Nanobody variants against an IclR family transcriptional regulator

The target is a bacterial IclR family transcriptional regulator.

Target sequence: MRSTERDDRVSMIGRVDAVLGALGSRAETLGISEIARRTGIPKASTSRIVAELVEHGYLERTDAGVGLGLRLFELGGRAARPLDLRRLALVHMADLRGATGQTVHLAVLEGTEVVYIEILRSRSTPPLPSRVGGRVPAYATGVGKALLADLPPERLEAHLPERLVPVGPRTVTDRELLVRELAGIRERRISYEREESAPDVGCAAVAIRGEDGEPIAAISVSVHLGSADLAALGIAVATAANAIAREAAKARYRGAGGSARRRRQAR

Starting nanobody, numbered sequentially along the chain: DVQLVESGGGVVQPGGSLRLSCVASGYTISSSSMGWYRQAPGKEREKVAHIAIFGWTDYADSAKGRFTISRDESKNTVYLQMNSLRPEDTAAYYCRAHIFGSGLEYWGQGTLVTVSS

The predicted pose of the binder on its target:
């Protein structure tokens, strides 16, 4: 067997992606040697790639090292699907945060994870590590379980990892138990999560359904566990989810499965 | 290529301390759950400590109160501080990573800890 199939197949775009991904945490800066170590790219090649990325504004140099550049923020500001979704949802998220006093999340399902599209924070909710653009294993979150529960059963396995690794003290790590919980969520439409992604945090989440009946996103509130009635919060979240679903229908918004279809506009 | 390299093992007297290090390359540890496992000769590999993607930690009963898992993302490194060591802690200690998204898991080659007088 050719060893080149495993080692030499990393494209230039793949190397660029690895370099950008090495800056994995918020506000992180790294030296060239650390980027090379994290990516497995030789130091000389890493230095050249970083220099070009800095030249184009994808990275920036500071006294502390190399960090993500403003160009990435500019490009992220043009991503149609997450921005259209955010626009449709934002007023309803704000109303939900105002009514509950709690942190509100909007997330989409991507592979086995959720990606946060928008977060409206509250001081009443414990600090959370969630960030816009951040990822969390779907099976360990209220929003993720809401999305998973609404999938057709034949598509569920593609969105579950082989192993359900603990993320928080009460993460469901038994696959049979998780599937049973998802069936319950599908029936009642509200996902509850207690300490599955973090200690002392409770969450109520509801999937937002597109016109084709498939989930396009999920919205949630997060609380300090025991400080609020999660069932009552779940009803408020469901109301917001329904309002966003109506806005999405009016706008003819399409989720990930419909992204290839053209949006129809009056003209 | 993902690689985990453990260090810090050695011979120590009962009641002593060691700090194990696991340096990761080929990925960024902030995207993973990490753990320490150990295997004594003739025994099954067992979990010792786990640190989740957002910093929640969990320990085997045999390690609670004596061992502390931590990480330093700036050095792409996970540590196991082992205090009050006992002869039954003698084992090869392995670092393990679970990378979310891909679902891939990796193991280090191990570092030997011997607790004896």

All structures and binding changes here are computational predictions, and none has been confirmed by measurement.

After A52R and I99M, the binder is predicted to show a large loss in affinity relative to the starting design, which remains the parent. In the parent, A52 in CDR2 rests against target V167, while I99 in CDR3 makes no lasting contact. The variant cannot be placed reliably on the target. A long, charged arginine may fit poorly where alanine meets a hydrophobic side chain.

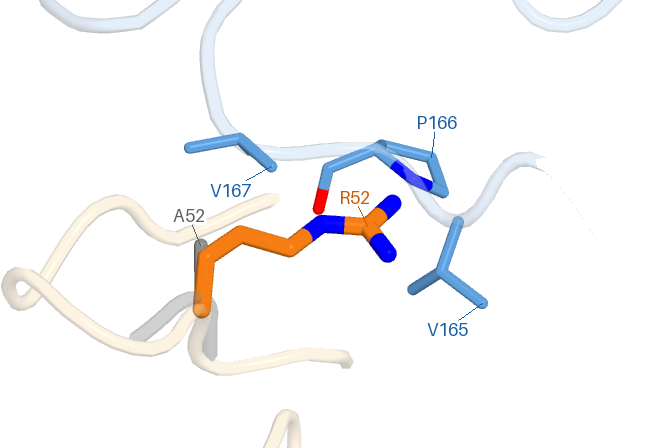
A52R near target V165, P166 and V167, overlaid on the parent's pose, with the old side chain gray, the new one orange and target residues blue. Each close-up shows one of several predicted models, with close polar atoms joined by dashes; the text follows the consensus of the predictions, so the two can differ.

Once I53M and E105D are in the sequence, predicted affinity is higher. I53 in CDR2 only grazes target V167, whereas the longer, flexible methionine packs against V136, P137 and V167. In CDR3, D105 keeps the salt bridge that E105 makes with target R163. Fuller hydrophobic contact is the likelier source of the gain, though the changes are not tested separately. This variant becomes the parent.

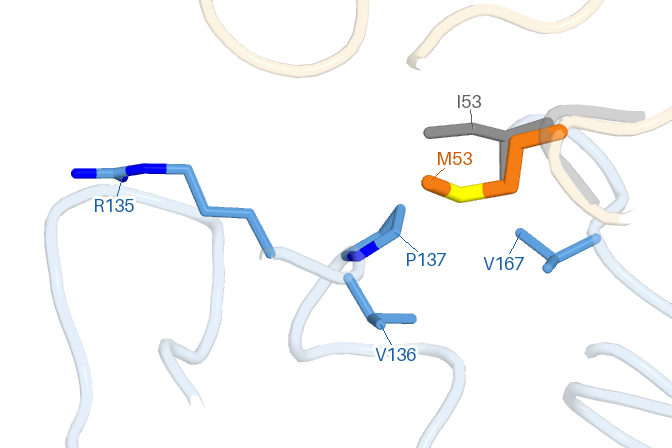
I53M with target R135, V136, P137 and V167.

Together, H98E, I99M and G101E in CDR3 are expected to strengthen the complex. E98 keeps the histidine's contact with target V165 and adds a salt bridge to R163, while M99 only brushes V165. Where G101 hardly meets the target, E101 forms a salt bridge with R2 and a backbone hydrogen bond to T112, and packs against E113 despite their like charges.

Binder S102 and G103 also gain backbone hydrogen bonds to target E162 and R163, respectively. A better-seated CDR3 seems to outweigh the loss of binder H50's hydrogen bond to target P166 and M53's contact with V167. All three changes carry forward. Since I99M is tolerated here, A52R is the likelier cause of the first variant's loss.

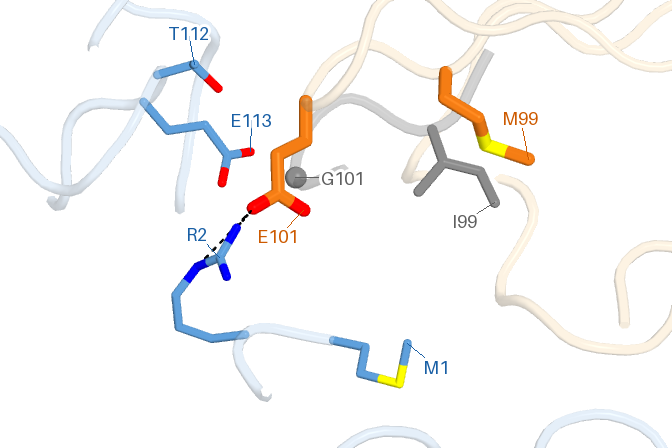
G101E and I99M with target M1, R2, T112 and E113.

With G26L and F100Y, engagement with the target likely intensifies. L26 in CDR1 makes the same backbone hydrogen bond to target R37 as glycine. Y100 keeps the phenylalanine's packing on target P137, V165 and V167 and adds a hydrogen bond to the P166 backbone, a plausible benefit of its hydroxyl. Binder M53 and F54 pick up contact with V167 as W56 gives it up. This variant is the new parent.

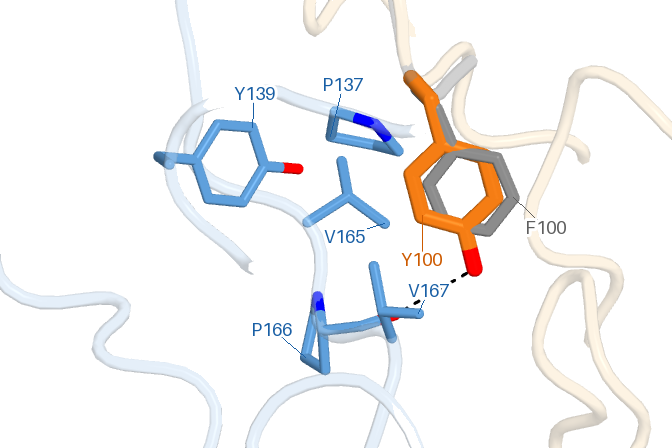
F100Y with target P137, Y139, V165, P166 and V167.

With E98Y and Y100V installed, the binder is modelled as far inferior, and the parent stays. Y98 packs on target R163 and V165 and hydrogen bonds to the R163 backbone, but cannot supply the salt bridge. The small V100 touches target P137 and P161, giving up V165, V167 and the bond to P166. Binder E101 also loses its contacts with target T112 and E113, suggesting that the loop as a whole sits less well.

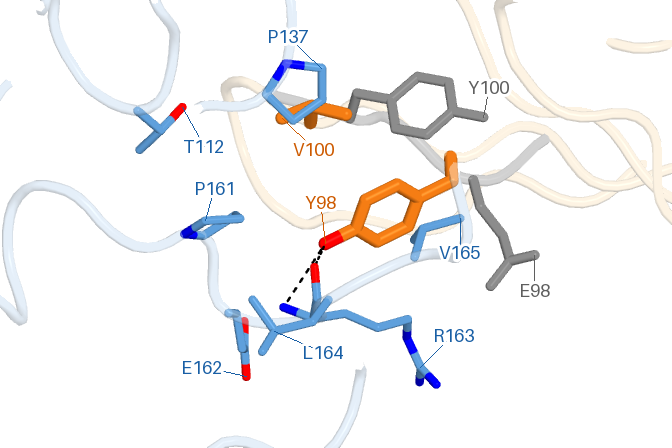
Y100V and E98Y with target T112, P137 and P161 through V165.

After W56T and L104E, predicted affinity falls far below the parent's, and both changes are dropped. W56 in CDR2 lies against target G168 and P169, while L104 in CDR3 only skims E162 and R163. No dependable pose emerges for the variant. Threonine offers much less surface than the indole ring, and a glutamate near target E162 could add repulsion.

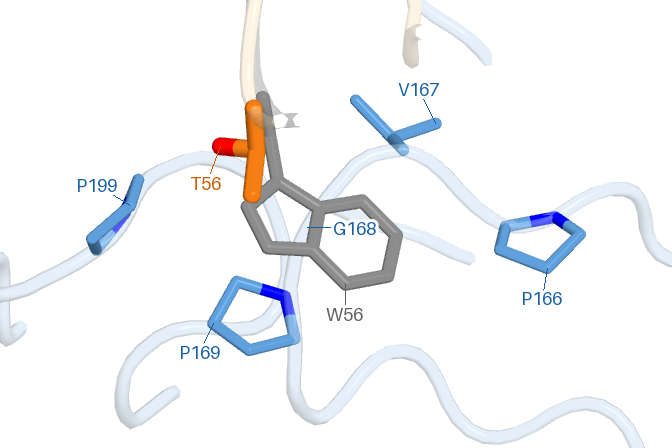
W56T, overlaid on the parent's pose, with target P166 through P169 and P199.

Once Y27E and S30W are in CDR1, predicted affinity is about the same, so the parent is kept. E27 still bonds through its backbone to target R38 and adds contact with G21. W30 packs on target R26, where serine only grazes target S25. Elsewhere, binder W56 replaces F54 against target V167, and D105 loses packing on R163. These gains and losses may simply cancel.

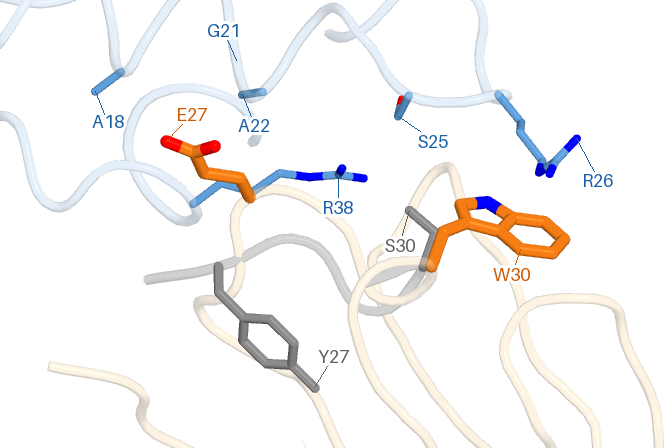
Y27E and S30W with target A18, G21, A22, S25, R26 and R38.

F54M and G103D are expected to weaken the complex greatly, and neither is retained. The parent's F54 covers target P129, V136 and V167, and G103 bonds through its backbone to R163. The variant's placement is uncertain. Methionine may be a poor substitute for the flat ring, or aspartate may disturb a backbone shape that glycine permits.

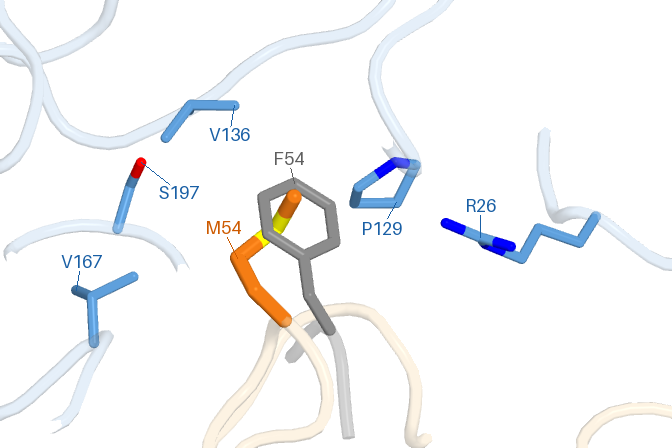
F54M with target R26, P129, V136, V167 and S197.

With S102H and G103W, engagement likely fades sharply, leaving the parent in place. The two original residues hold target E162 and R163 through backbone hydrogen bonds, and the variant has no convincing pose. Bulky rings could keep this part of CDR3 from approaching the target closely enough.

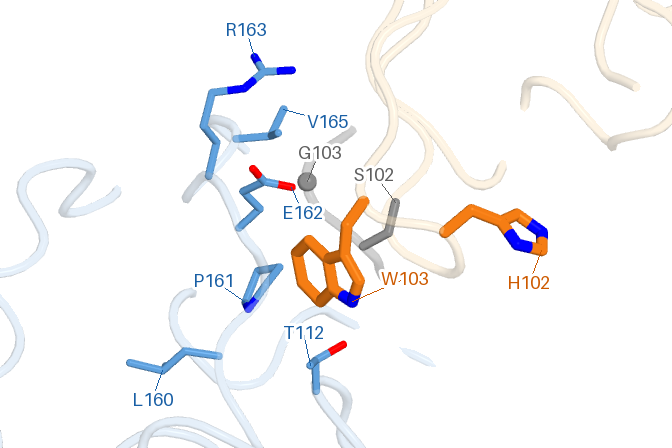
G103W and S102H, overlaid on the parent's pose, with target T112, L160 through R163 and V165.

With Y100F and E101G installed, the binder is predicted to be inferior, so these reversions are discarded. F100 preserves the packing on target P137, V165 and V167 but loses the hydrogen bond to P166. G101 keeps the backbone bond to target T112 but no longer packs on E113. The result fits a useful role for the tyrosine hydroxyl, the glutamate side chain or both, even with that glutamate beside a like charge.

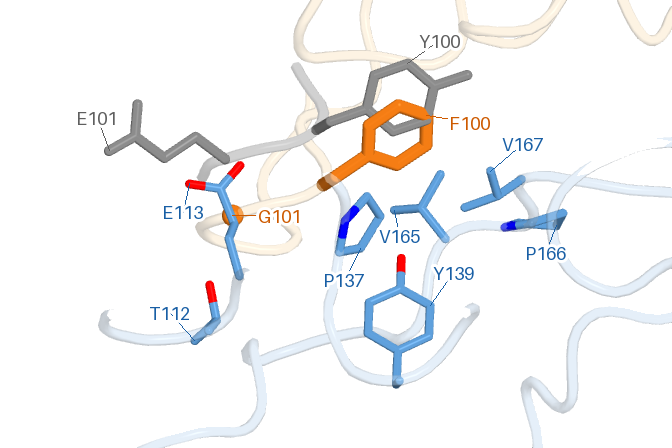
Y100F and E101G with target T112, E113, P137, Y139, V165, P166 and V167.

After L26D and S33W in CDR1, the binder shows a predicted loss in affinity, and the parent stands. The backbone hydrogen bond from position 26 shifts from target R37 to R38, and the aspartate forms no salt bridge with either. W33 packs on target V165 and P166, where serine scarcely reaches V165, and binder Y100 also gains packing on P166. The contacts do not readily explain the loss.

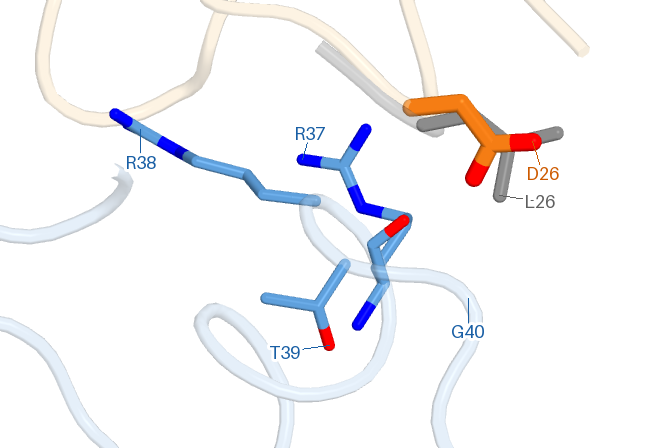
L26D with target R37, R38, T39 and G40.

Once E98F and S102D are in the sequence, computed affinity is much lower, and the variant is set aside. F98 packs on target R163 and V165 but forfeits the salt bridge, as tyrosine does. D102 loses the backbone bond to target E162, perhaps through charge repulsion, and binder G103 loses its bond to R163. New contacts from binder H50 and W56 to target P166 apparently do not compensate.

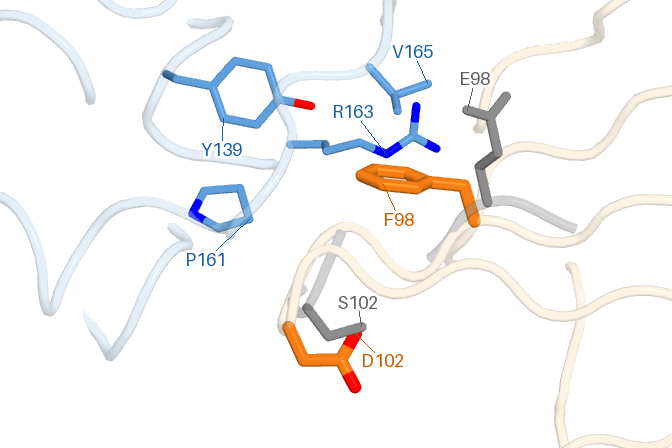
E98F and S102D with target Y139, P161, R163 and V165.

Y27R, S102T and G103A are expected to weaken the complex severely, so the parent is unchanged. R27 loses the backbone bond to target R38 and only brushes D17 and G21, while binder N76 also leaves R38. T102 loses the bond to target E162, although A103 keeps its bond to R163 and adds packing. Both loops thus give up a backbone anchor, which may account for the size of the drop.

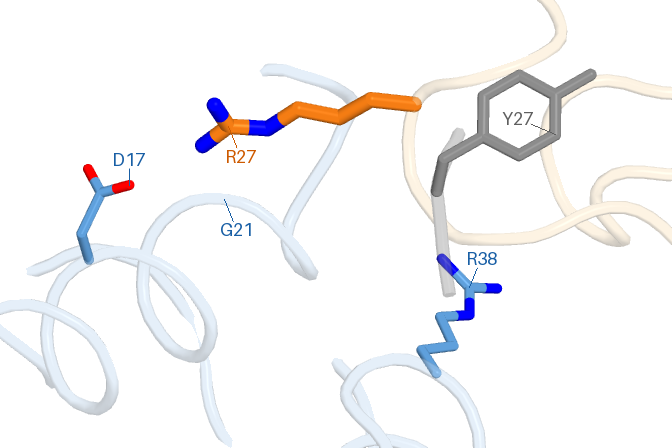
Y27R with target D17, G21 and R38.

With Y27W, M53T and G103R, engagement likely falls steeply, and none carries forward. The parent uses these positions for backbone bonds to target R38 and R163 and for packing on V136, P137 and V167. The variant cannot be positioned with confidence. Threonine probably lacks the methionine's reach, and R103 would bring positive charge near target R163, but the cause is unresolved.

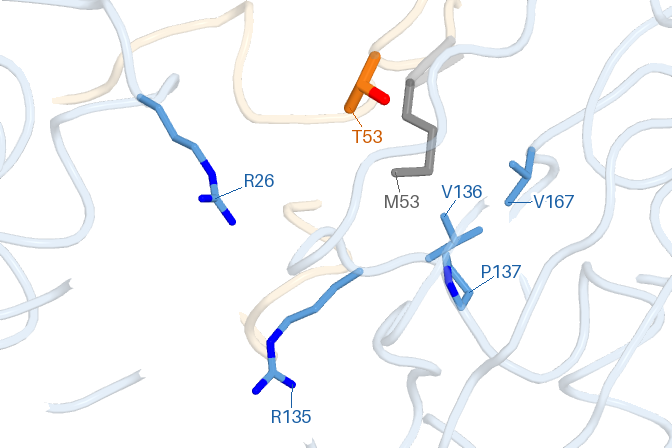
M53T with target R26, R135, V136, P137 and V167.

With W56N and Y100V installed, the binder is predicted to be far inferior, and the parent is retained. The changes remove the rings that cover target G168 and P169 on one side and P137, V165 and V167 on the other. No reliable pose results, plausibly because the smaller side chains bury too little of this nonpolar surface.

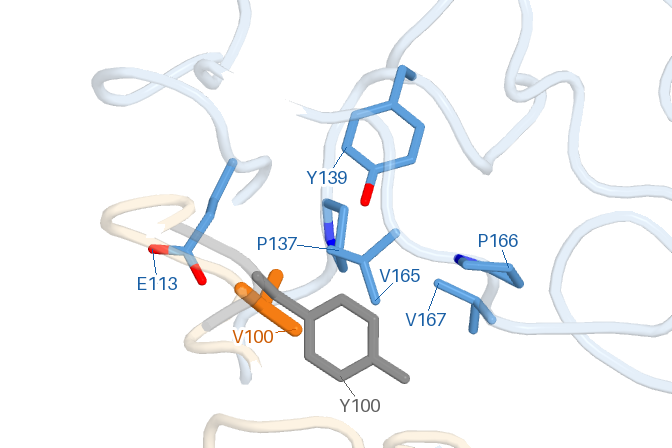
Y100V, overlaid on the parent's pose, with target E113, P137, Y139, V165, P166 and V167.

After F54K and W56Q, the modelled loss in affinity is large, and both are rejected. The parent's two CDR2 rings pack on target P129, V136, V167, G168 and P169, whereas the variant finds no well-defined position. Those target residues offer little to a charged lysine or a polar glutamine.

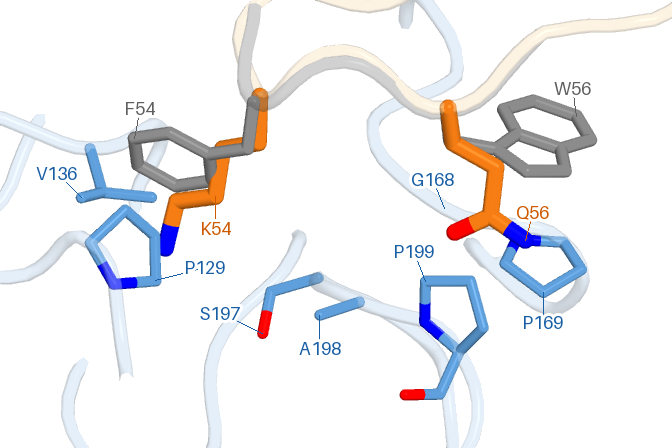
F54K and W56Q, overlaid on the parent's pose, with target P129, V136, G168, P169 and S197 through P199.

Once R96E and S102Y are in CDR3, predicted affinity is far lower, and the parent stays. R96 sits near the like charge of target R163, so reversing it looks sensible, yet the variant has no trustworthy pose. Tyrosine may disrupt the backbone bond from S102 to target E162, in keeping with the other replacements there. The effect of R96E alone remains unknown.

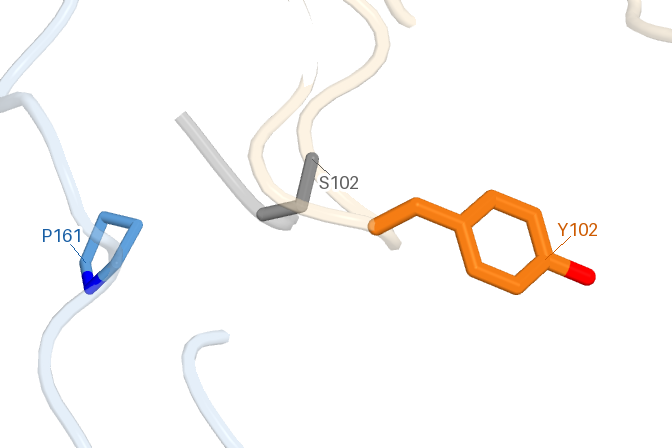
S102Y, overlaid on the parent's pose, with target P161.

The best design overall is the parent established by G26L and F100Y, which also carries I53M, H98E, I99M, G101E and E105D. It is predicted to bind far better than the starting design, with a confidently modelled interface.

Final sequence: DVQLVESGGGVVQPGGSLRLSCVASLYTISSSSMGWYRQAPGKEREKVAHIAMFGWTDYADSAKGRFTISRDESKNTVYLQMNSLRPEDTAAYYCRAEMYESGLDYWGQGTLVTVSS

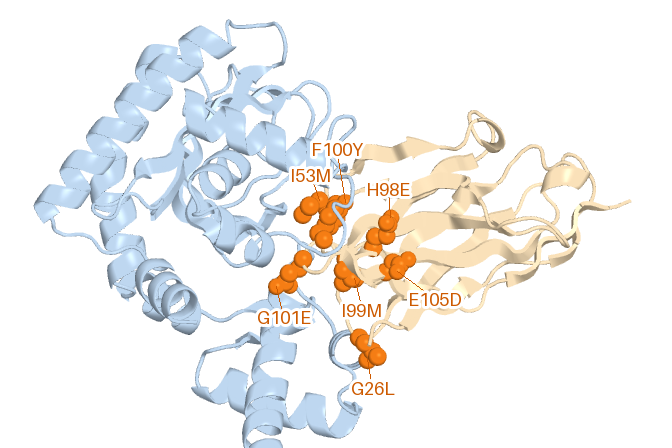
The final complex, with the target pale blue, the binder pale orange and side chains that differ from the start as orange spheres.

The predictions favor broad nonpolar coverage of target P129, V136, P137 and V165 through P169. In the binder, that means a small A52, a long hydrophobic M53, aromatic F54 and W56, and a Y100 that both packs and hydrogen bonds to the P166 backbone. Target R163 is best met by acidic side chains at binder positions 98 and 105. Backbone hydrogen bonds complete the interface, linking binder E101, S102 and G103 to target T112, E162 and R163, and binder positions 26, 27, 73 and 74 to target R37 and R38.

The predictions argue against shrinking the aromatic residues at 54, 56 and 100, putting charged or polar groups on the CDR2 packing face, trading E98 for a ring, or enlarging S102 and G103. CDR1 appears more tolerant, but added bulk there brings no predicted gain. Every variant combines several changes, so these preferences are firmer as patterns than as verdicts on single residues.